Mutating an antibody Fv against a GIY-YIG nuclease family protein

Target, from Fusobacteriaceae, possibly a single domain: MESNLWYVYMLRCEDNSIYTGIAKNYEKRFKEHLDGVGAKYTKSRKPVKIEKIFQCFTRSEASKLEYKIKKLTKIKKEKLIFE

Starting Fv, heavy and light chains: VH: QVQLQQSDAELVKPGASVKISCKASGYTFTSYFMHWAKQKPEQGLEWIGYIVPKSGKTKYNEKFKGKATLTADKSSSTAYMQLNSLTSEDSAVYFCKRENGPHWGQGTTLTVSS VL: DIQMTQSPASLSVSVGETVTITCRASENILDVLAWYQQKQGKSPQLLVYAADSLADGVPSRFSGSGSGTQYSLKINSLQSEDFGSYYCQHSLFIPYTFGGGTRLEIK

Co-folded model of the target and the binder:
Amino acid sequence: MESNLWYVYMLRCEDNSIYTGIAKNYEKRFKEHLDGVGAKYTKSRKPVKIEKIFQCFTRSEASKLEYKIKKLTKIKKEKLIFE
Amino acid sequence: QVQLQQSDAELVKPGASVKISCKASGYTFTSYFMHWAKQKPEQGLEWIGYIVPKSGKTKYNEKFKGKATLTADKSSSTAYMQLNSLTSEDSAVYFCKRENGPHWGQGTTLTVSS
Amino acid sequence: DIQMTQSPASLSVSVGETVTITCRASENILDVLAWYQQKQGKSPQLLVYAADSLADGVPSRFSGSGSGTQYSLKINSLQSEDFGSYYCQHSLFIPYTFGGGTRLEIK
Repeated sequence: MESNLWYVYMLRCEDNSIYTGIAKNYEKRFKEHLDGVGAKYTKSRKPVKIEKIFQCFTRSEASKLEYKIKKLTKIKKEKLIFE
Repeated sequence: QVQLQQSDAELVKPGASVKISCKASGYTFTSYFMHWAKQKPEQGLEWIGYIVPKSGKTKYNEKFKGKATLTADKSSSTAYMQLNSLTSEDSAVYFCKRENGPHWGQGTTLTVSS
Repeated sequence: DIQMTQSPASLSVSVGETVTITCRASENILDVLAWYQQKQGKSPQLLVYAADSLADGVPSRFSGSGSGTQYSLKINSLQSEDFGSYYCQHSLFIPYTFGGGTRLEIK
């Protein structure tokens, strides 16, 4: 009934940087980032929009993917975001 | 029981359009992306694109832009794929597939005969 | 586009044997790779996701492995119901390409 998916999400920040995180409810998590209670990175770099999400089966899958995405260059992260 | 029920096989003439449906049940339709794939006889699978049913946003394999149009009707929990300007190259089995799970539709065979 | 090179294209083997199917990506796909089984006339069925995670209900004789650009599906002690076609697919960068497939036939 209720979704048990985990998401990896990528946010565009006001300084044009990209923040990557995980959540079960990425919309709620995005609002937390906007309100300055999300993460240290996004407190100093206000998020503008959600650029990309990946739907994952489990938290473990999402955490592993998050880690790998965080290690990508900016250019590769931009390629993931392109629509 | 998650189920994706696709519309029946189609026999159409070149130049026509067809709209294939994929009715979802057993889960919250708007929570999962819906993908589409093409499989020609004796050939492999090609990814066509996906739709985000909640927002209607779509992403396409560039090869299928202009050929395929993906839509979703939240009220009927149904995803659709329209194929335009049909040629014999479009003859194939088309599948819908829900993101994150083993769930595929049963396939819809499209035959474009001259 | 990421090219997915799957090998072998076909295999003829006996029940009880162990088989390995490989899939090579033209660039790092961060383990965002699935394996599917497809029986003749049926839709594909998920076997493995995230390169090495077994989908629910899939027998433990199936296993996925690999990382980066090199991935494998292994079937231990092949059973008669395992014959059919197998495909890998990455879903990291659009388009989400499939491997060319492997037809597994009884010898």

Numbering runs sequentially along each chain. Binder residues are labelled heavy or light; all others are the target's. Every structure and binding outcome here is a computational prediction, not a measurement.

Initially the heavy chain covers strand residues Ile53 and Gln55 and loop residues Leu5 and Phe57. The light chain meets Phe54, Phe57 and a helical surface including Glu61, Leu65, Lys68, Lys79 and Leu80. Each trial mutates the template, the best design so far.

Trial 1. The heavy p.Gly101Tyr + light p.Leu30Tyr mutant should bind far less avidly than the template. It cannot be placed reliably on the target. Heavy Gly101 grazes Phe57 and light Leu30 rests against Lys68 and Leu72, so either new ring might crowd the interface.

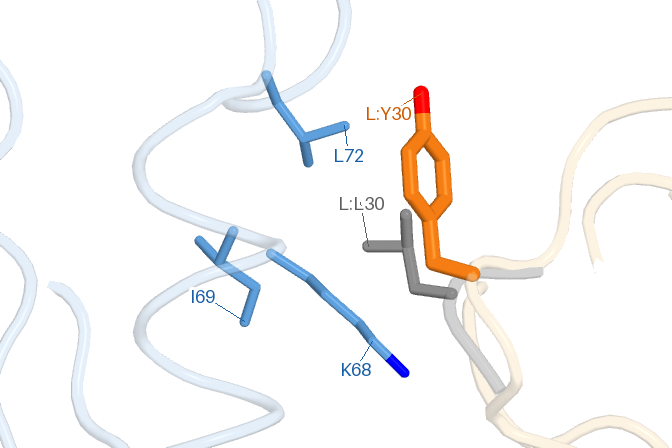
Light p.Leu30Tyr near Lys68, Ile69 and Leu72, with the old side chain gray, the new one orange and target residues blue. Each close-up shows one of several predicted models, with close polar atoms joined by dashes; the text counts only contacts that most of the models share.

Trial 2. Light p.Phe93Met + p.Tyr96Lys pushes predicted binding upward. Flexible light Met93 keeps the ring's contacts with Lys79 and Leu80, while light Lys96 gives up a faint touch on Lys52. Light Leu92 gains a backbone hydrogen bond to Lys52, light Ile94 reaches Glu83 and heavy Tyr32 reaches Ser3, although light Glu27 loses its Lys76 salt bridge. The loop may be settling more comfortably. Both mutations enter the template.

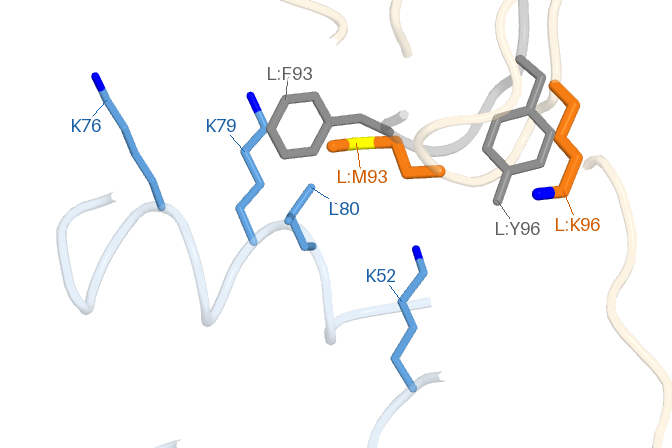
Light p.Phe93Met + p.Tyr96Lys with Lys52, Lys76, Lys79 and Leu80.

Trial 3. Heavy p.Phe33Lys + p.Asn100Gly + light p.Tyr49Ser has a predicted consequence for complex formation: a loss. Heavy Phe33 and Asn100 both cover Gln55 and hydrogen-bond with it; their replacements only skim the target. Light Ser49 keeps Phe57 and gains a hydrogen bond to Glu61, apparently too little to offset the weakened hold on the strand.

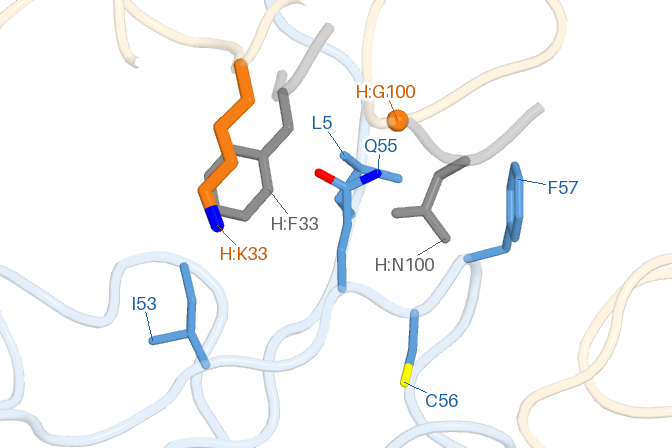
Heavy p.Asn100Gly + p.Phe33Lys with Leu5, Ile53, Gln55, Cys56 and Phe57.

Trial 4. Light p.Glu27Asp + p.Tyr49Gly + p.Ser91Gln gives a predicted affinity loss. The shorter light Asp27 no longer bridges to Lys79, and light Gly49 has no ring to lay against Phe57 and Glu61. Light Gln91 drops serine's marginal Phe54 contact. Any of these could contribute.

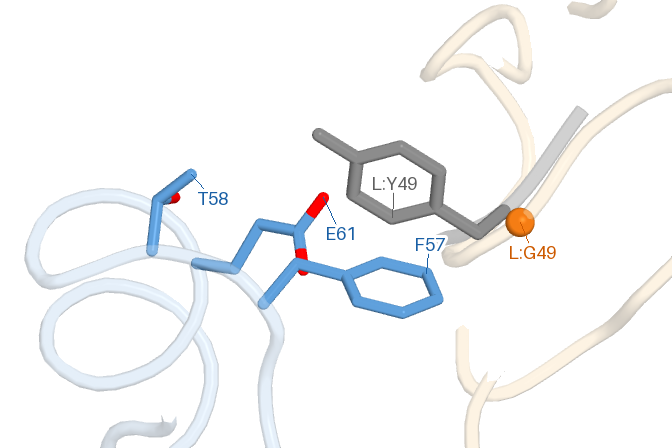
Light p.Tyr49Gly with Phe57, Thr58 and Glu61.

Trial 5. If heavy p.Ser31Asp + light p.Met93Phe + p.Lys96Tyr is tested, it should come out behind the template. Heavy Asp31 preserves the backbone hydrogen bonds to Tyr7 and Gln55. The light mutations undo trial 2, restoring the Lys76 salt bridge and removing the Lys52 hydrogen bond. That reversal could explain the result without any harm from aspartate.

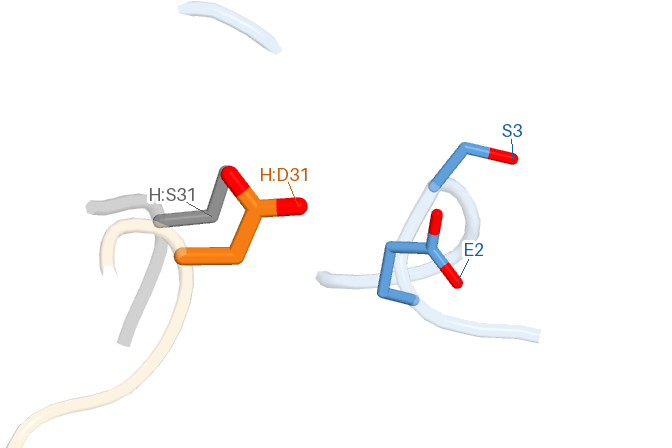
Heavy p.Ser31Asp beside Glu2 and Ser3.

Trial 6. Modeling suggests that, upon heavy p.Val52Tyr, the binder loses much of its affinity. Heavy Val52 has no lasting target contact, yet the mutant has no dependable binding mode. Contacts do not explain this; the ring may lack room or disturb its loop.

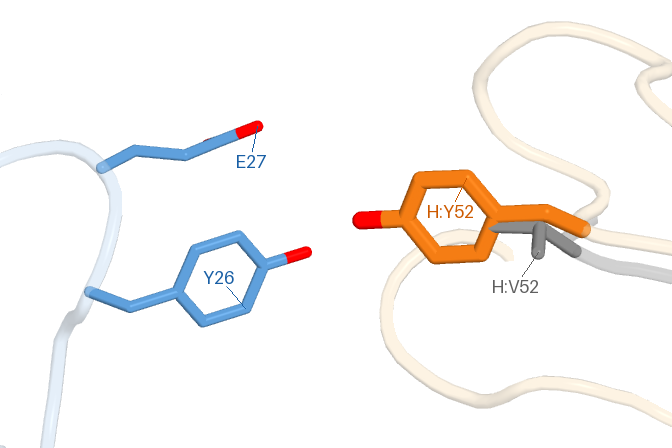
Heavy p.Val52Tyr, overlaid on the template's pose, near Tyr26 and Glu27.

Trial 7. The heavy p.Thr28Asp + p.Glu99Arg + light p.Ile94Pro mutant should bind much less avidly than the template. Heavy Asp28 loses threonine's hydrogen bond to the Met1 backbone, and light Pro94 leaves Glu83. Heavy Arg99 still meets Gln55, with reversed charge. Heavy Phe33 also loses Ile53 and heavy Lys54 its Glu27 salt bridge, suggesting a wider disturbance.

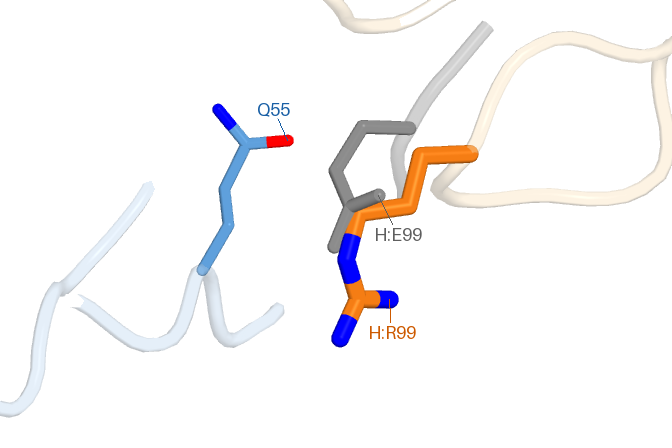
Heavy p.Glu99Arg beside Gln55.

Trial 8. Heavy p.Ser31Asn + p.Glu99Gln + light p.Ile94Leu pushes predicted binding sharply downward. The original residues contact Tyr7, Gln55 and Glu83, and the mutant yields no trustworthy complex. The substitutions look mild, and whether lost charge or altered shape matters is unresolved.

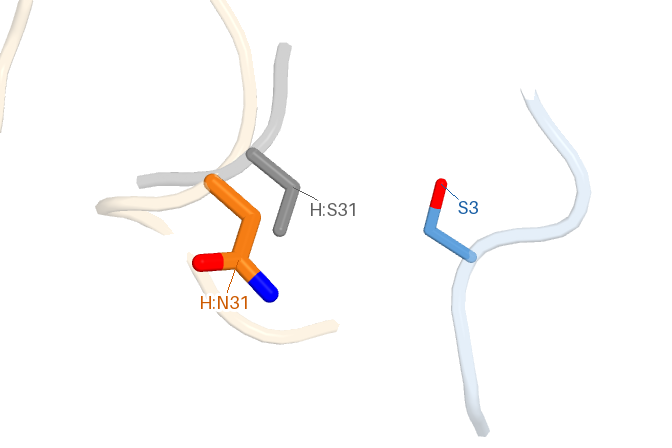
Heavy p.Ser31Asn, overlaid on the template's pose, near Ser3.

Trial 9. For heavy p.Gly101Ser, the predicted effect on complex formation is a gain. Serine brushes Phe57 just as glycine does, and heavy Tyr32 loses Ser3, so contacts offer no explanation. Serine may restrain the loop while staying small enough to fit, as the tyrosine of trial 1 perhaps does not. It joins the template.

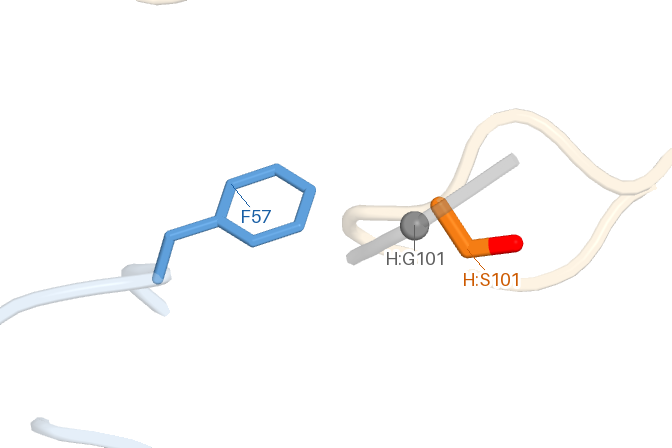
Heavy p.Gly101Ser beside Phe57.

Trial 10. Heavy p.Ser31Ala + light p.Val32Ser gives a predicted drop in affinity. Heavy Ala31 keeps the backbone hydrogen bond to Gln55 and recovers one to Tyr7. Light Ser32 hardly reaches Leu65, where valine offers a hydrophobic partner, making this the likelier cause.

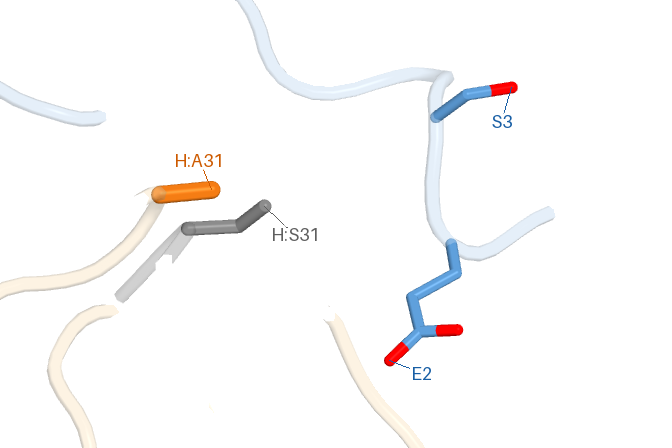
Heavy p.Ser31Ala beside Glu2 and Ser3.

Trial 11. If light p.Ile94Tyr is tested, it should come out far behind the template. Tyrosine still lies against Glu83, but heavy Ser31 and Phe33 lose their backbone hydrogen bonds to Gln55, and heavy Phe33 leaves Ile53. The larger ring seems to lever the heavy chain off the strand.

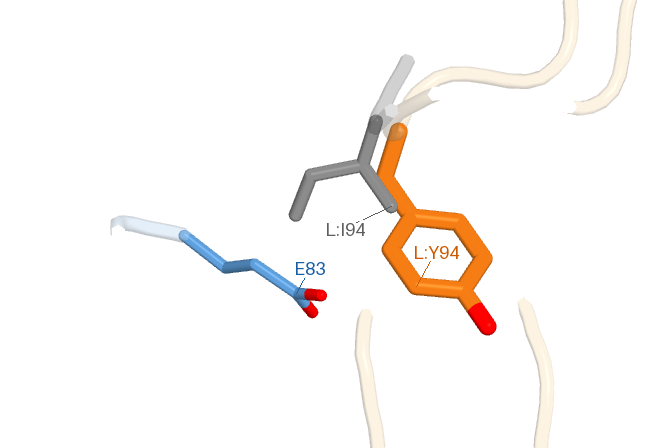
Light p.Ile94Tyr beside Glu83.

Trial 12. Modeling suggests that light p.Leu92Ser costs the binder much of its affinity. The backbone hydrogen bond to Lys52 survives, but leucine's contacts with Phe54 and Leu80 disappear, and light Leu30 trades Lys68 for Leu80. A small polar side chain probably leaves this hydrophobic patch poorly covered.

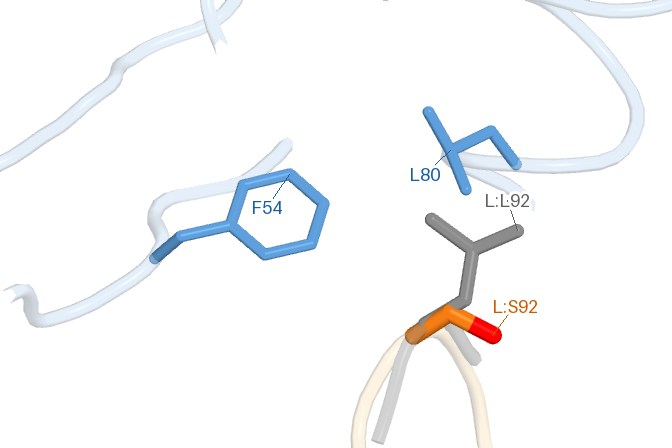
Light p.Leu92Ser with Phe54 and Leu80.

Trial 13. The heavy p.Ser31Arg + p.Tyr50Gly + light p.Ser91Gln mutant should bind more avidly than the template. Heavy Arg31 keeps the Gln55 backbone bond, lies along Glu2 and Leu5, and adds a salt bridge to Glu2 and a hydrogen bond to its backbone. Heavy Tyr32 also gains Glu2, and heavy Asn100 shifts its hydrogen bond from the Gln55 backbone to that of Cys56. Heavy Gly50 sheds a slight Glu83 contact; light Gln91, like serine, grazes Phe54. Arginine is the plausible driver, though never tested alone. All three are carried forward.

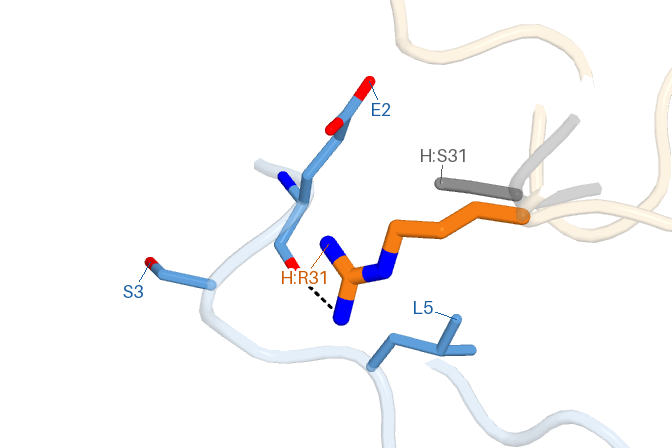
Heavy p.Ser31Arg with Glu2, Ser3 and Leu5.

Trial 14. Heavy p.Arg31Ser + p.Lys59Thr + light p.Tyr49Arg pushes predicted binding steeply downward. No reliable arrangement emerges. The mutations remove the side chains forming salt bridges with Glu2 and Glu83, along with the ring on Phe57 and Glu61, so the cost cannot be apportioned.

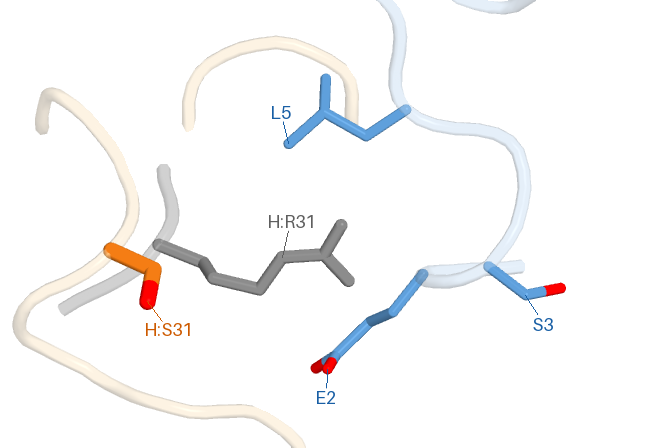
Heavy p.Arg31Ser, overlaid on the template's pose, with Glu2, Ser3 and Leu5.

Trial 15. For light p.Leu30Trp + p.Asp31Glu + p.Ala50Met, the predicted consequence is a large loss. The mutant's placement is uncertain. In the template, light Leu30 nestles against Leu65, Lys68 and Leu72, light Asp31 pairs with Lys68, and light Ala50 abuts Glu61. Every replacement is larger, which may overfill the space along this helix.

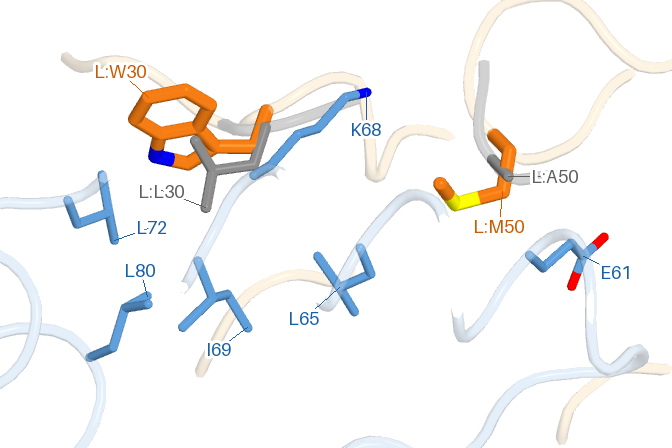
Light p.Leu30Trp + p.Ala50Met with Glu61, Leu65, Lys68, Ile69, Leu72 and Leu80.

Trial 16. Heavy p.Thr28Met + light p.Asp31Asn + p.Ile94Phe gives a large predicted affinity loss. Heavy Met28 forfeits threonine's hydrogen bonds with Glu2, and neutral light Asn31 touches Lys68 without a salt bridge. Light Phe94 scarcely meets Glu83. Heavy Phe33 again loses Ile53 and its Gln55 bond, echoing the aromatic substitution in trial 11.

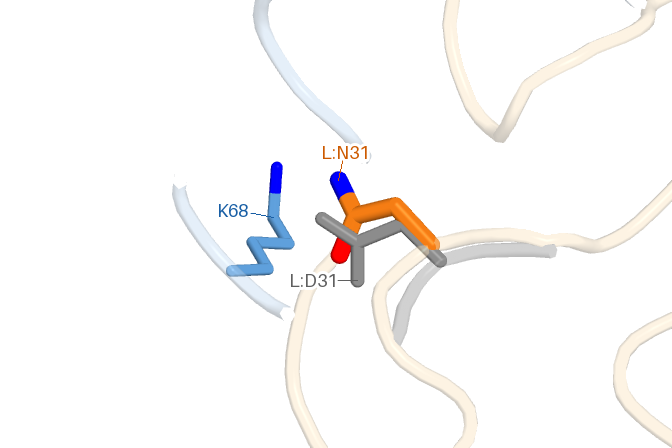
Light p.Asp31Asn beside Lys68.

Trial 17. If heavy p.Tyr32Trp + light p.Leu30Asp is tested, it should trail the template by a wide margin. No convincing complex is found. Tryptophan may crowd the spot where heavy Tyr32 meets Glu2 and Leu5, while aspartate would put a charge against Leu65 and Leu72, despite nearby Lys68.

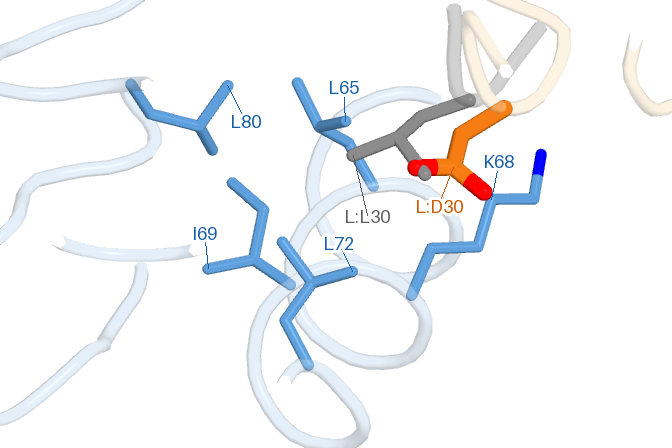
Light p.Leu30Asp, overlaid on the template's pose, with Leu65, Lys68, Ile69, Leu72 and Leu80.

Trial 18. Modeling suggests that, upon light p.Leu92Ile, the binder retains about the same affinity. Isoleucine keeps Phe54 and Leu80 but loses the Lys52 backbone hydrogen bond, the reverse of serine in trial 12. Hydrophobic cover therefore seems to matter more than that bond. The template keeps leucine.

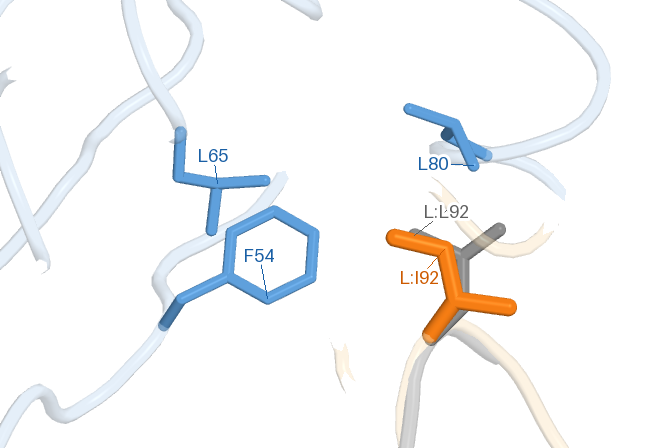
Light p.Leu92Ile with Phe54, Leu65 and Leu80.

The best design is the one from trial 13, carrying heavy p.Ser31Arg + p.Tyr50Gly + p.Gly101Ser and light p.Ser91Gln + p.Phe93Met + p.Tyr96Lys. Its interface is modelled with confidence, and it is predicted to bind far better than the starting Fv.

Final sequence: VH: QVQLQQSDAELVKPGASVKISCKASGYTFTRYFMHWAKQKPEQGLEWIGGIVPKSGKTKYNEKFKGKATLTADKSSSTAYMQLNSLTSEDSAVYFCKRENSPHWGQGTTLTVSS VL: DIQMTQSPASLSVSVGETVTITCRASENILDVLAWYQQKQGKSPQLLVYAADSLADGVPSRFSGSGSGTQYSLKINSLQSEDFGSYYCQHQLMIPKTFGGGTRLEIK

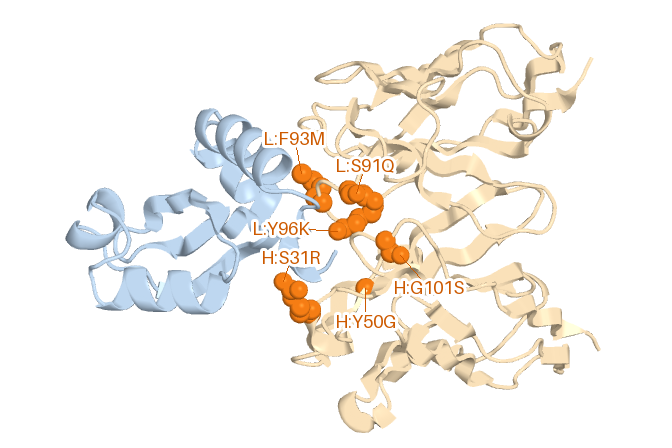
The whole final complex, target pale blue and binder pale orange, with side chains that differ from the start as orange spheres.

The predictions favor a heavy chain that holds the strand around Gln55 through heavy Phe33, Glu99 and Asn100, with a small serine at heavy 101. On the light side they favor aliphatic residues of moderate size: leucine or isoleucine at light 92 for Phe54 and Leu80, light Leu30 and Val32 against the helix, and light Ile94 beside Glu83. Light Met93 covers Lys79 and Leu80, and light Tyr49 covers Phe57.

Around this core, the favored design matches charges: heavy Arg31 to Glu2, heavy Lys54 to Glu27, heavy Lys59 to Glu83, light Glu27 to Lys79 and light Asp31 to Lys68. Heavy Thr28 adds hydrogen bonds to Glu2. Most of these preferences are inferred from combined mutations. The clearest things to avoid, each modelled alone, are tyrosine at heavy 52 or light 94 and serine at light 92. More tentatively, the predictions disfavor bulk or charge at light 30, and trimming the side chains that cover Gln55 and Phe57.